The target was a PKD domain-containing protein from Cytophagales: MYKRAIYLLVLLATMACEPFDLTKKTFLTCAKPAAGIGYTVGRLDVTFFLENPQGDIGAVGWDPGDGSGKSRVGTRVTYNYSKAGTYTVTLTLANACDDNFTTTKQITVSN

The starting design was a 69-residue minibinder: SLNKKIIVILAEIQGSLTRSIYLIKKEVRRRIKSLSGKEAEELEEIGSIIINILEFIIKQIDKIIEYLQ

In silico complex, binder last:
Amino acid sequence: MYKRAIYLLVLLATMACEPFDLTKKTFLTCAKPAAGIGYTVGRLDVTFFLENPQGDIGAVGWDPGDGSGKSRVGTRVTYNYSKAGTYTVTLTLANACDDNFTTTKQITVSN
Amino acid sequence: SLNKKIIVILAEIQGSLTRSIYLIKKEVRRRIKSLSGKEAEELEEIGSIIINILEFIIKQIDKIIEYLQ
Repeated sequence: MYKRAIYLLVLLATMACEPFDLTKKTFLTCAKPAAGIGYTVGRLDVTFFLENPQGDIGAVGWDPGDGSGKSRVGTRVTYNYSKAGTYTVTLTLANACDDNFTTTKQITVSN
Repeated sequence: SLNKKIIVILAEIQGSLTRSIYLIKKEVRRRIKSLSGKEAEELEEIGSIIINILEFIIKQIDKIIEYLQ
């Protein structure tokens, strides 16, 4: 019980110590987006996340590569595969200046 | 597990915030192209404040997700 309370206290302490990002935003120019595909596998559930994100990233899309047509949107998403197998995952990034970035990674999912 | 379900919900909130930031940036960018220097500067300041708040919230959600894993 108190282990979860300790976690909450540590989380609150790290929020209090972390500075607000006061970087002035620019709107007429953008840095080109880039990131790698990070993932963790729990049987048939795969969580995708951005590795080493760079530049201005606004829209984030994931294609799980299973032919389902079910894409996911967000910087961290969980997808449940219906079958074990090897899939080519596609990450697509866009920013407000309409710069795009696409990368792929092959992953193995086992039950 | 309960943690995995919570993480999914937090990630969905985070995705919505990221999309909101993206839409705000696009709209500010569209408007400042036709505004005077002073009006453009004021809109950029307001936009920056809103985006900084949303990005702060996203960072806190990242920390919560990391602890639940």

The site combined strands and loops. The binder's first helix lay against target residues Gly58, Ala59, Arg76 and Asn95 to Asp98, and reached Phe27 and Leu28 in a loop running from Glu18 to Leu28. Its second helix followed that same loop. All structures and changes in binding described here were predicted computationally, not observed in experiments.

## Mutant 1: T18N and R29L

Per the model, T18N with R29L probably impaired recognition of the target severely. Binder Arg29 had hydrogen-bonded to the backbone of target Phe27 and rested against Phe27, Leu28 and Cys97, while binder Thr18 made only glancing contact. The mutant could not be placed reliably, and the starting design remained the running best.

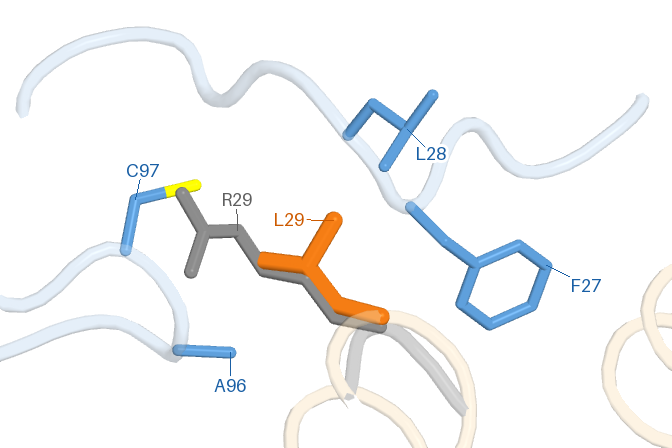
R29L, overlaid on the earlier pose, with the old side chain gray, the new one orange, and target Phe27, Leu28, Ala96 and Cys97 blue. Each close-up shows one of several predicted models, with close polar atoms joined by dashes; the discussion ignores those that don't recur across predictions.

## Mutant 2: T18E and R19M

With T18E and R19M, the binder was predicted to hold the target far more firmly. Where Thr18 had only grazed target Thr75, binder Glu18 lay against it and hydrogen-bonded to both its backbone and side chain, a role suited to a carboxylate. Met19 brushed target Ala59 and Val73, whereas Arg19 had lacked a steady partner. Both substitutions were carried forward in the new running best.

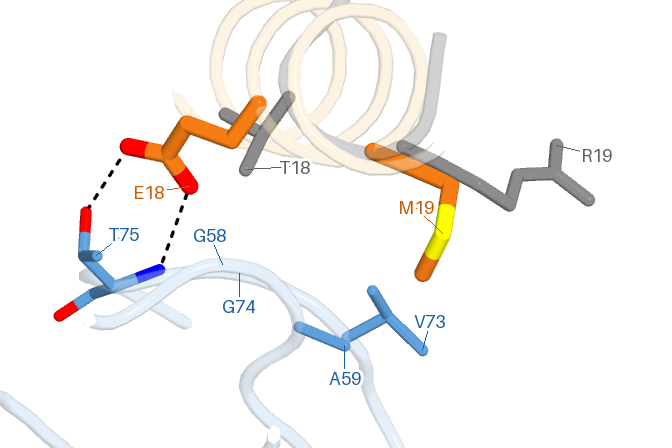
T18E and R19M beside target Ala59, Val73 and Thr75.

## Mutant 3: K26Y

Engineering K26Y into the first helix made the binder a looser partner in the model. Lys26 had formed a salt bridge with target Asp98. Tyrosine still touched target Ala96 and hydrogen-bonded to Asp98, but a neutral hydroxyl apparently could not replace the charge. Binder Arg29 also lost its backbone hydrogen bond.

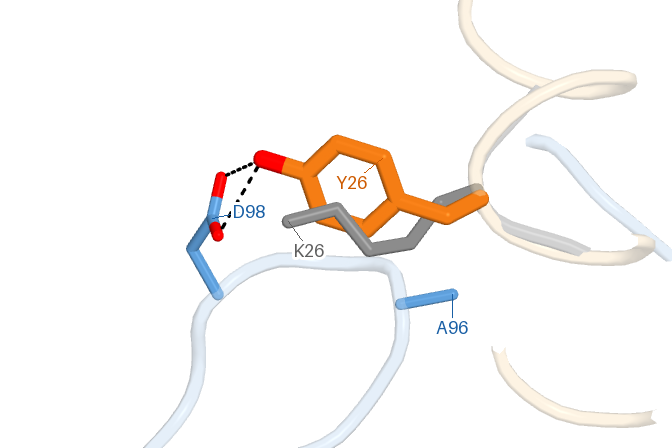
K26Y with target Ala96 and Asp98.

## Mutant 4: R29N

The model indicated that R29N greatly impaired recognition. Asparagine hydrogen-bonded to the backbones of target Leu28 and Ala96, but gave up arginine's bond to Phe27 and its packing against Phe27, Leu28 and Cys97. A short polar group seemed a poor exchange for the long, charged side chain.

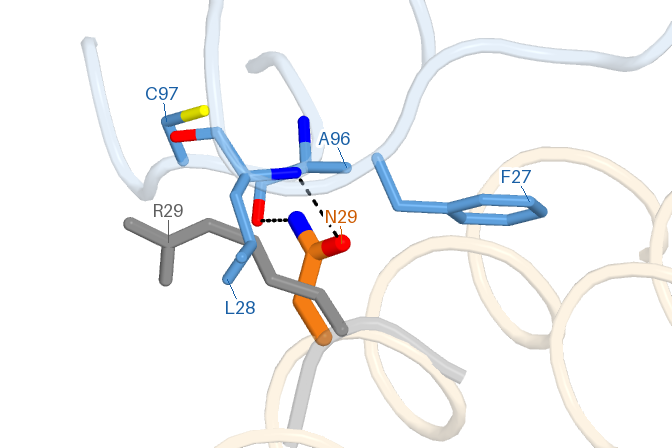
R29N among target Phe27, Leu28, Ala96 and Cys97.

## Mutant 5: Q60H

With Q60H in its second helix, the binder was expected to hold the target about as firmly. Histidine preserved glutamine's hydrogen bond to target Glu18 but left Met15, and binder Gln14 gained a bond to target Thr75. The substitution was not retained.

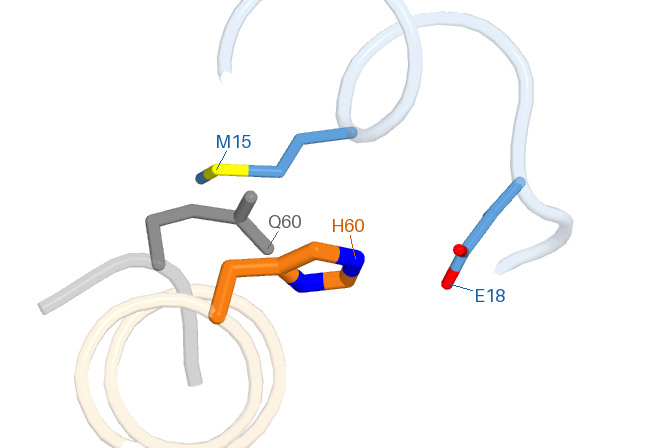
Q60H near target Met15 and Glu18.

## Mutant 6: E18D

Introducing E18D gave the target a far looser predicted partner. Aspartate kept the charge of binder Glu18 but, being one methylene shorter, lost all steady contact with target Thr75. Binder Gln60 and Tyr67 also lost contacts. This single substitution suggested that reach mattered at position 18, and that charge alone was insufficient.

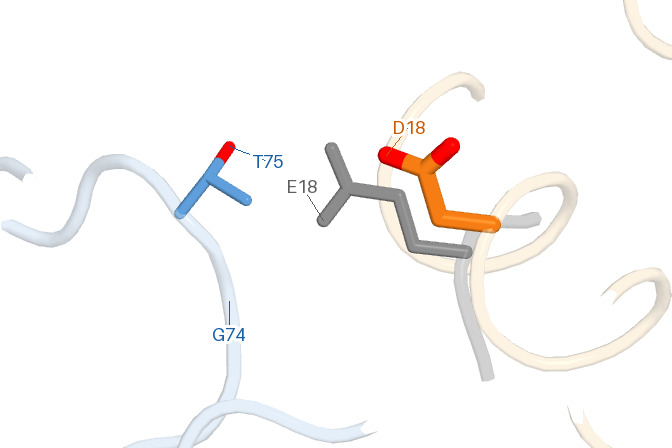
E18D beside target Gly74 and Thr75.

## Mutant 7: K4Q

Per the model, K4Q probably left recognition intact. Neither lysine nor glutamine made lasting contact with the target from this position, early in the first helix, and the running best was unchanged.

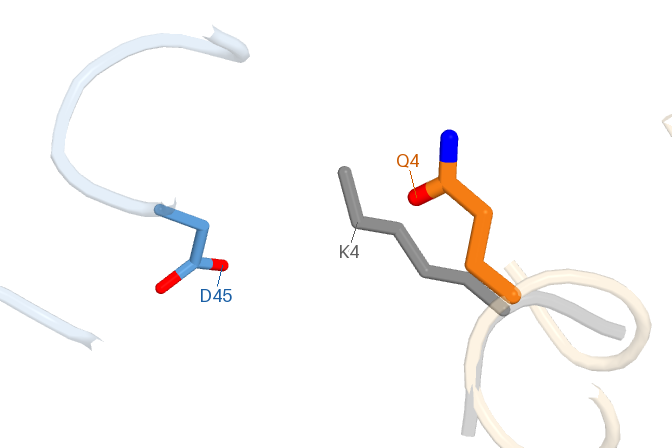
K4Q shown with target Asp45.

## Mutant 8: Q60V

With Q60V, the modelled binder held on about as firmly as the running best. Valine stayed against target Met15 but could not hydrogen-bond to target Glu18. Binder Asn52 and Ile53 lost some loop contacts, while Gln14 gained a bond to target Thr75. Taken with Q60H, this implied that either contact of Gln60 could be spared.

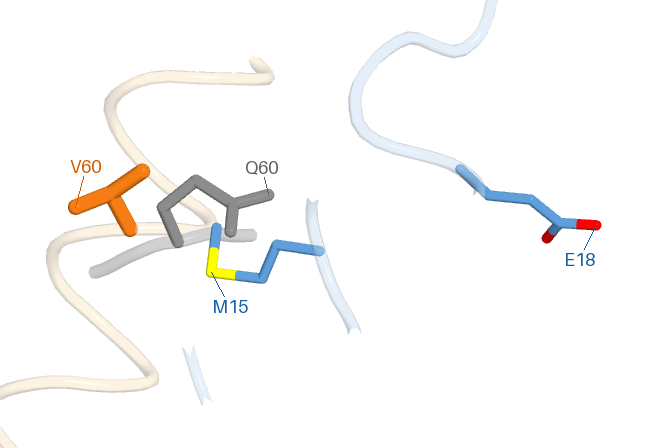
Q60V near target Met15 and Glu18.

## Mutant 9: R29D

Once R29D was engineered in, the binder was computed to be a much looser partner. No dependable bound structure emerged, so new contacts could not be assigned. Aspartate shortened the side chain and reversed its charge, presumably sacrificing both arginine's packing and its hydrogen bond to target Phe27.

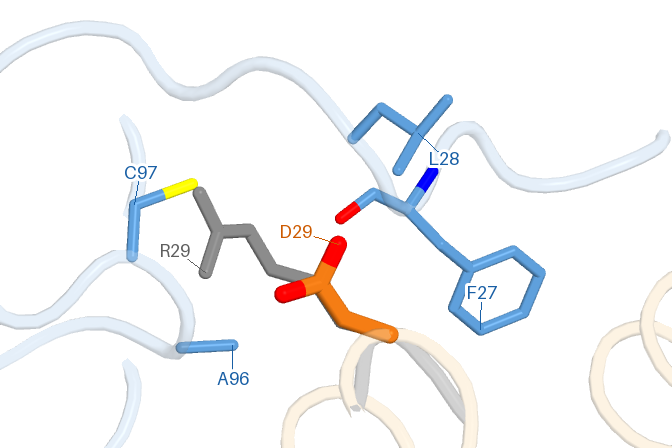
R29D, overlaid on the earlier pose, with target Phe27, Leu28, Ala96 and Cys97.

## Mutant 10: K33R

According to the model, K33R left recognition essentially intact. Arginine leaned on target Leu28 as lysine had, consistent with either long side chain serving at this point on the first helix. Binder Tyr67 lost contact with target Leu11, and the substitution was not kept.

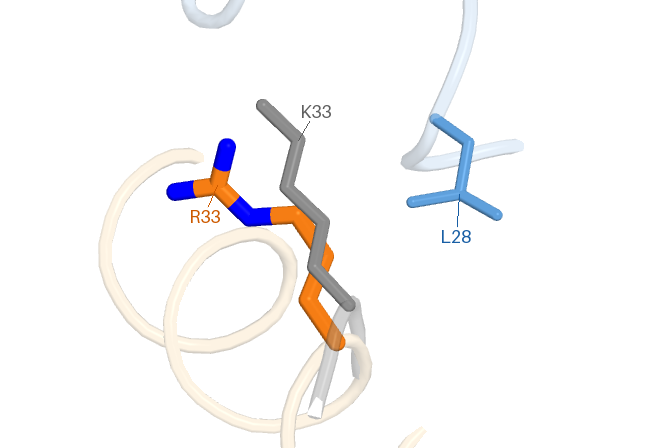
K33R next to target Leu28.

## Mutant 11: K25F and S48D

With K25F and S48D, one in each helix, the binder was predicted to hold the target less firmly. Phe25 kept lysine's contact with target Phe27 and added target Lys25 and Ala96. Asp48 preserved serine's contacts with target Lys24 and Lys25, including a backbone hydrogen bond. However, binder Asn52 lost its bond to target Lys25 and its packing against Asp21, and binder Ile53 left target Phe20. These losses may have outweighed the gains, though neither substitution could be blamed alone.

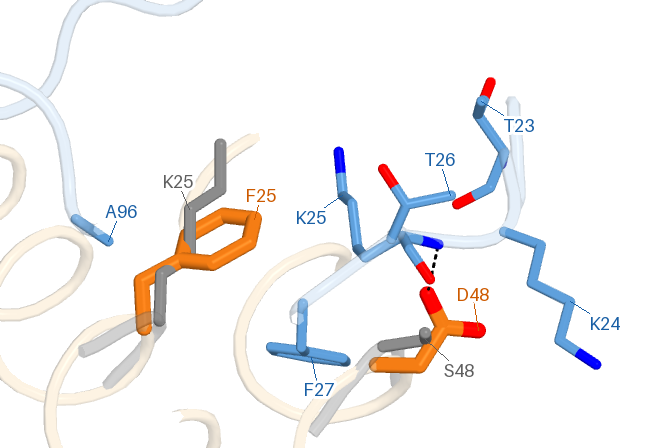
K25F and S48D with target Thr23 to Phe27 and Ala96.

## Mutant 12: K26L

Building in K26L made the binder a far looser partner in the prediction. Leucine still met target Ala96 but offered nothing to Asp98, and binder Gln60 and Tyr67 lost packing contacts. Since tyrosine had kept a hydrogen bond to Asp98 and cost less, the series suggested that this acid was best met by a positive charge.

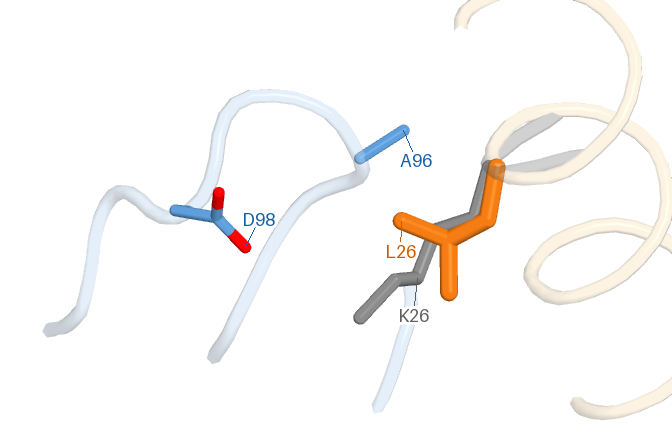
K26L with target Ala96 and Asp98.

## Mutant 13: K25Y

Per the model, K25Y probably enhanced recognition of the target. The binder's lysine had touched only target Phe27, whereas tyrosine lay against both Phe27 and target Lys25. The broad ring plausibly covered the loop better, and removing a positive charge near a target lysine may have helped. Although binder Tyr67 lost contact with target Tyr7, this mutant became the running best.

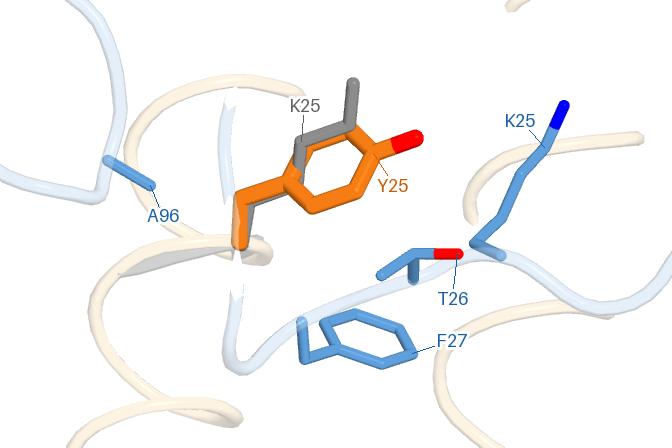
K25Y beside target Lys25, Thr26, Phe27 and Ala96.

## Mutant 14: E44Y and K63H

With E44Y and K63H in the second helix, the binder's computed hold was far less firm. Tyr44 added target Lys25 to glutamate's contact with Phe27, while His63 gave up lysine's salt bridge to target Glu18. Binder Ile32 and Ser48 also lost packing against the loop. The bulky ring may have disturbed the fit, but its effect was not separated from that of the missing bridge.

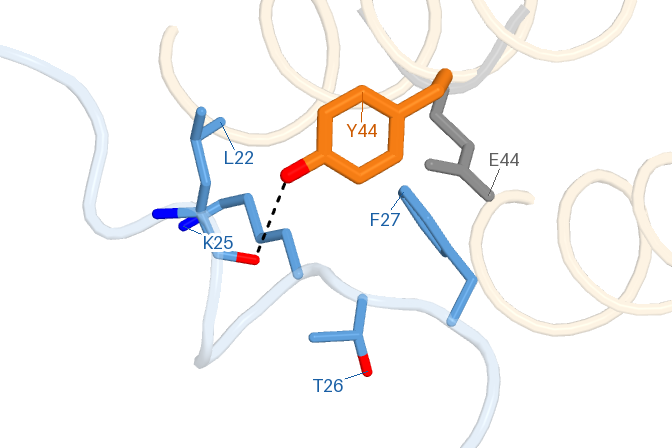
E44Y, with the old binder overlaid on the new pose, near target Leu22, Lys25, Thr26 and Phe27.

## Mutant 15: S48T

Engineering in S48T left the binder an essentially unchanged partner in the model. Threonine, which also bears a hydroxyl, maintained serine's packing and backbone hydrogen bond with target Lys25. An added contact with target Lys24 brought no evident benefit, and Ser48 stayed.

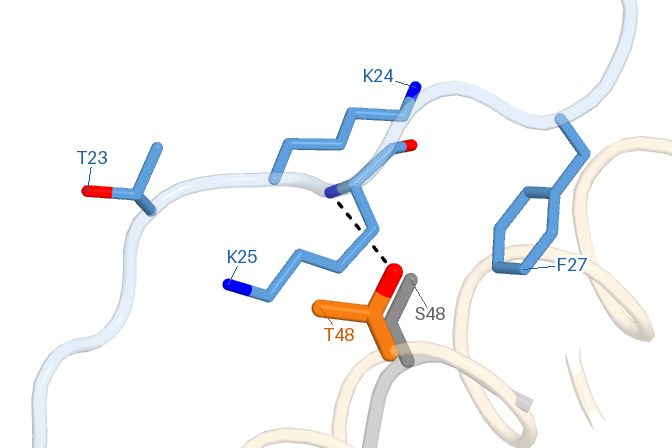
S48T with target Thr23, Lys24, Lys25 and Phe27.

## Mutant 16: R29W

By the model's estimate, R29W sharply impaired recognition. Arginine had engaged target Phe27 and Cys97, but the tryptophan mutant had no trustworthy placement. Size alone apparently could not stand in for a flexible chain ending in a charged hydrogen-bond donor.

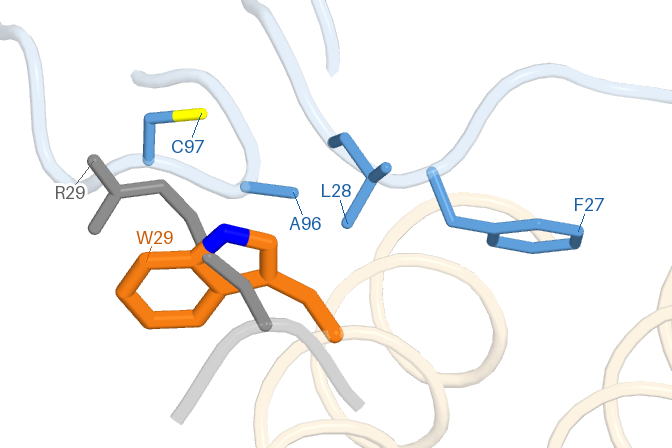
R29W with target Phe27, Leu28, Ala96 and Cys97.

## Mutant 17: V28I and K63N

With V28I and K63N, the binder was expected to hold the target about as firmly. Ile28 rested on target Phe27 as valine had, and Asn63 lost the salt bridge to target Glu18. An unfavorable approach between binder Glu55 and target Asp21 also disappeared. The bridge therefore looked dispensable, although compensation could not be excluded. Neither substitution was kept.

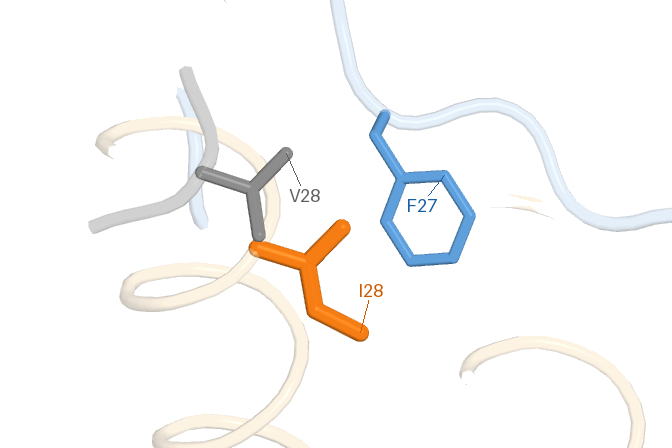
V28I next to target Phe27.

## Mutant 18: A11E

Introducing A11E gave the target a tighter predicted partner. Alanine had scarcely reached target Arg76. Glutamate lay against it and hydrogen-bonded to the backbone and side chain of target Thr78. Its length and carboxylate seemed to tie the first helix to this strand, and the mutant became the running best.

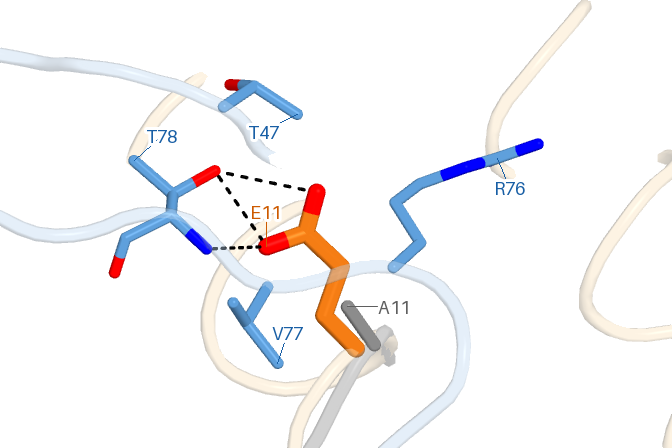
A11E with target Thr47, Arg76, Val77 and Thr78.

## Mutant 19: Q14F

Per the model, Q14F probably impaired recognition. Binder Gln14 had lightly touched target Thr75 and Arg76, and phenylalanine only skimmed Thr75. Binder Glu11 and Arg29 each gained an interaction, so the contacts did not readily explain the decline. The substitution was dropped.

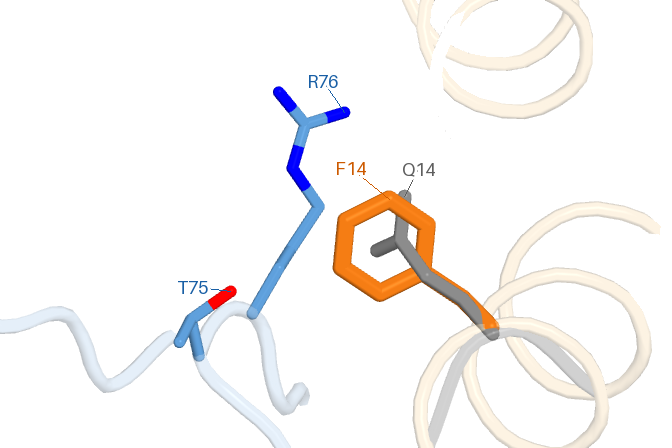
Q14F near target Thr75 and Arg76.

## The resulting design

The overall best carried A11E, T18E, R19M and K25Y: SLNKKIIVILEEIQGSLEMSIYLIYKEVRRRIKSLSGKEAEELEEIGSIIINILEFIIKQIDKIIEYLQ

It was predicted to bind far better than the starting design, and its interface was modelled with confidence.

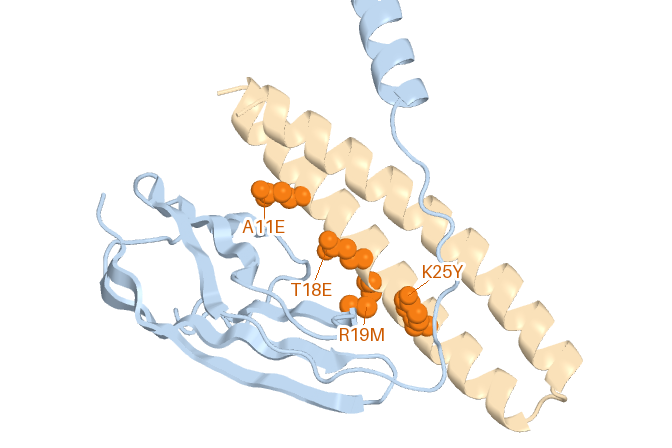
The whole final complex, with the target pale blue, the binder pale orange, and the side chains changed by A11E, T18E, R19M and K25Y as orange spheres.

On the binder's first helix, the predictions favored glutamates at positions 11 and 18, long enough to hydrogen-bond to target Thr78 and Thr75. They also favored tyrosine at 25 against target Lys25 and Phe27, a positive lysine at 26 opposite target Asp98, and arginine at 29 against target Phe27, Leu28 and Cys97. That arginine's packing persisted in the final complex, although its backbone hydrogen bond did not. Met19 was never tested alone.

On the second helix, Ser48, Asn52 and Glu55 supplied polar contacts to the target loop, while Ile51 and Phe56 packed against it. Of these, only position 48 was varied, and either serine or threonine served. Binder positions 4, 33 and 60 tolerated the substitutions tried. The predictions argued against shortening binder Glu18, neutralizing Lys26, replacing Arg29 or placing phenylalanine at 14, and against pairing K25F with S48D or E44Y with K63H.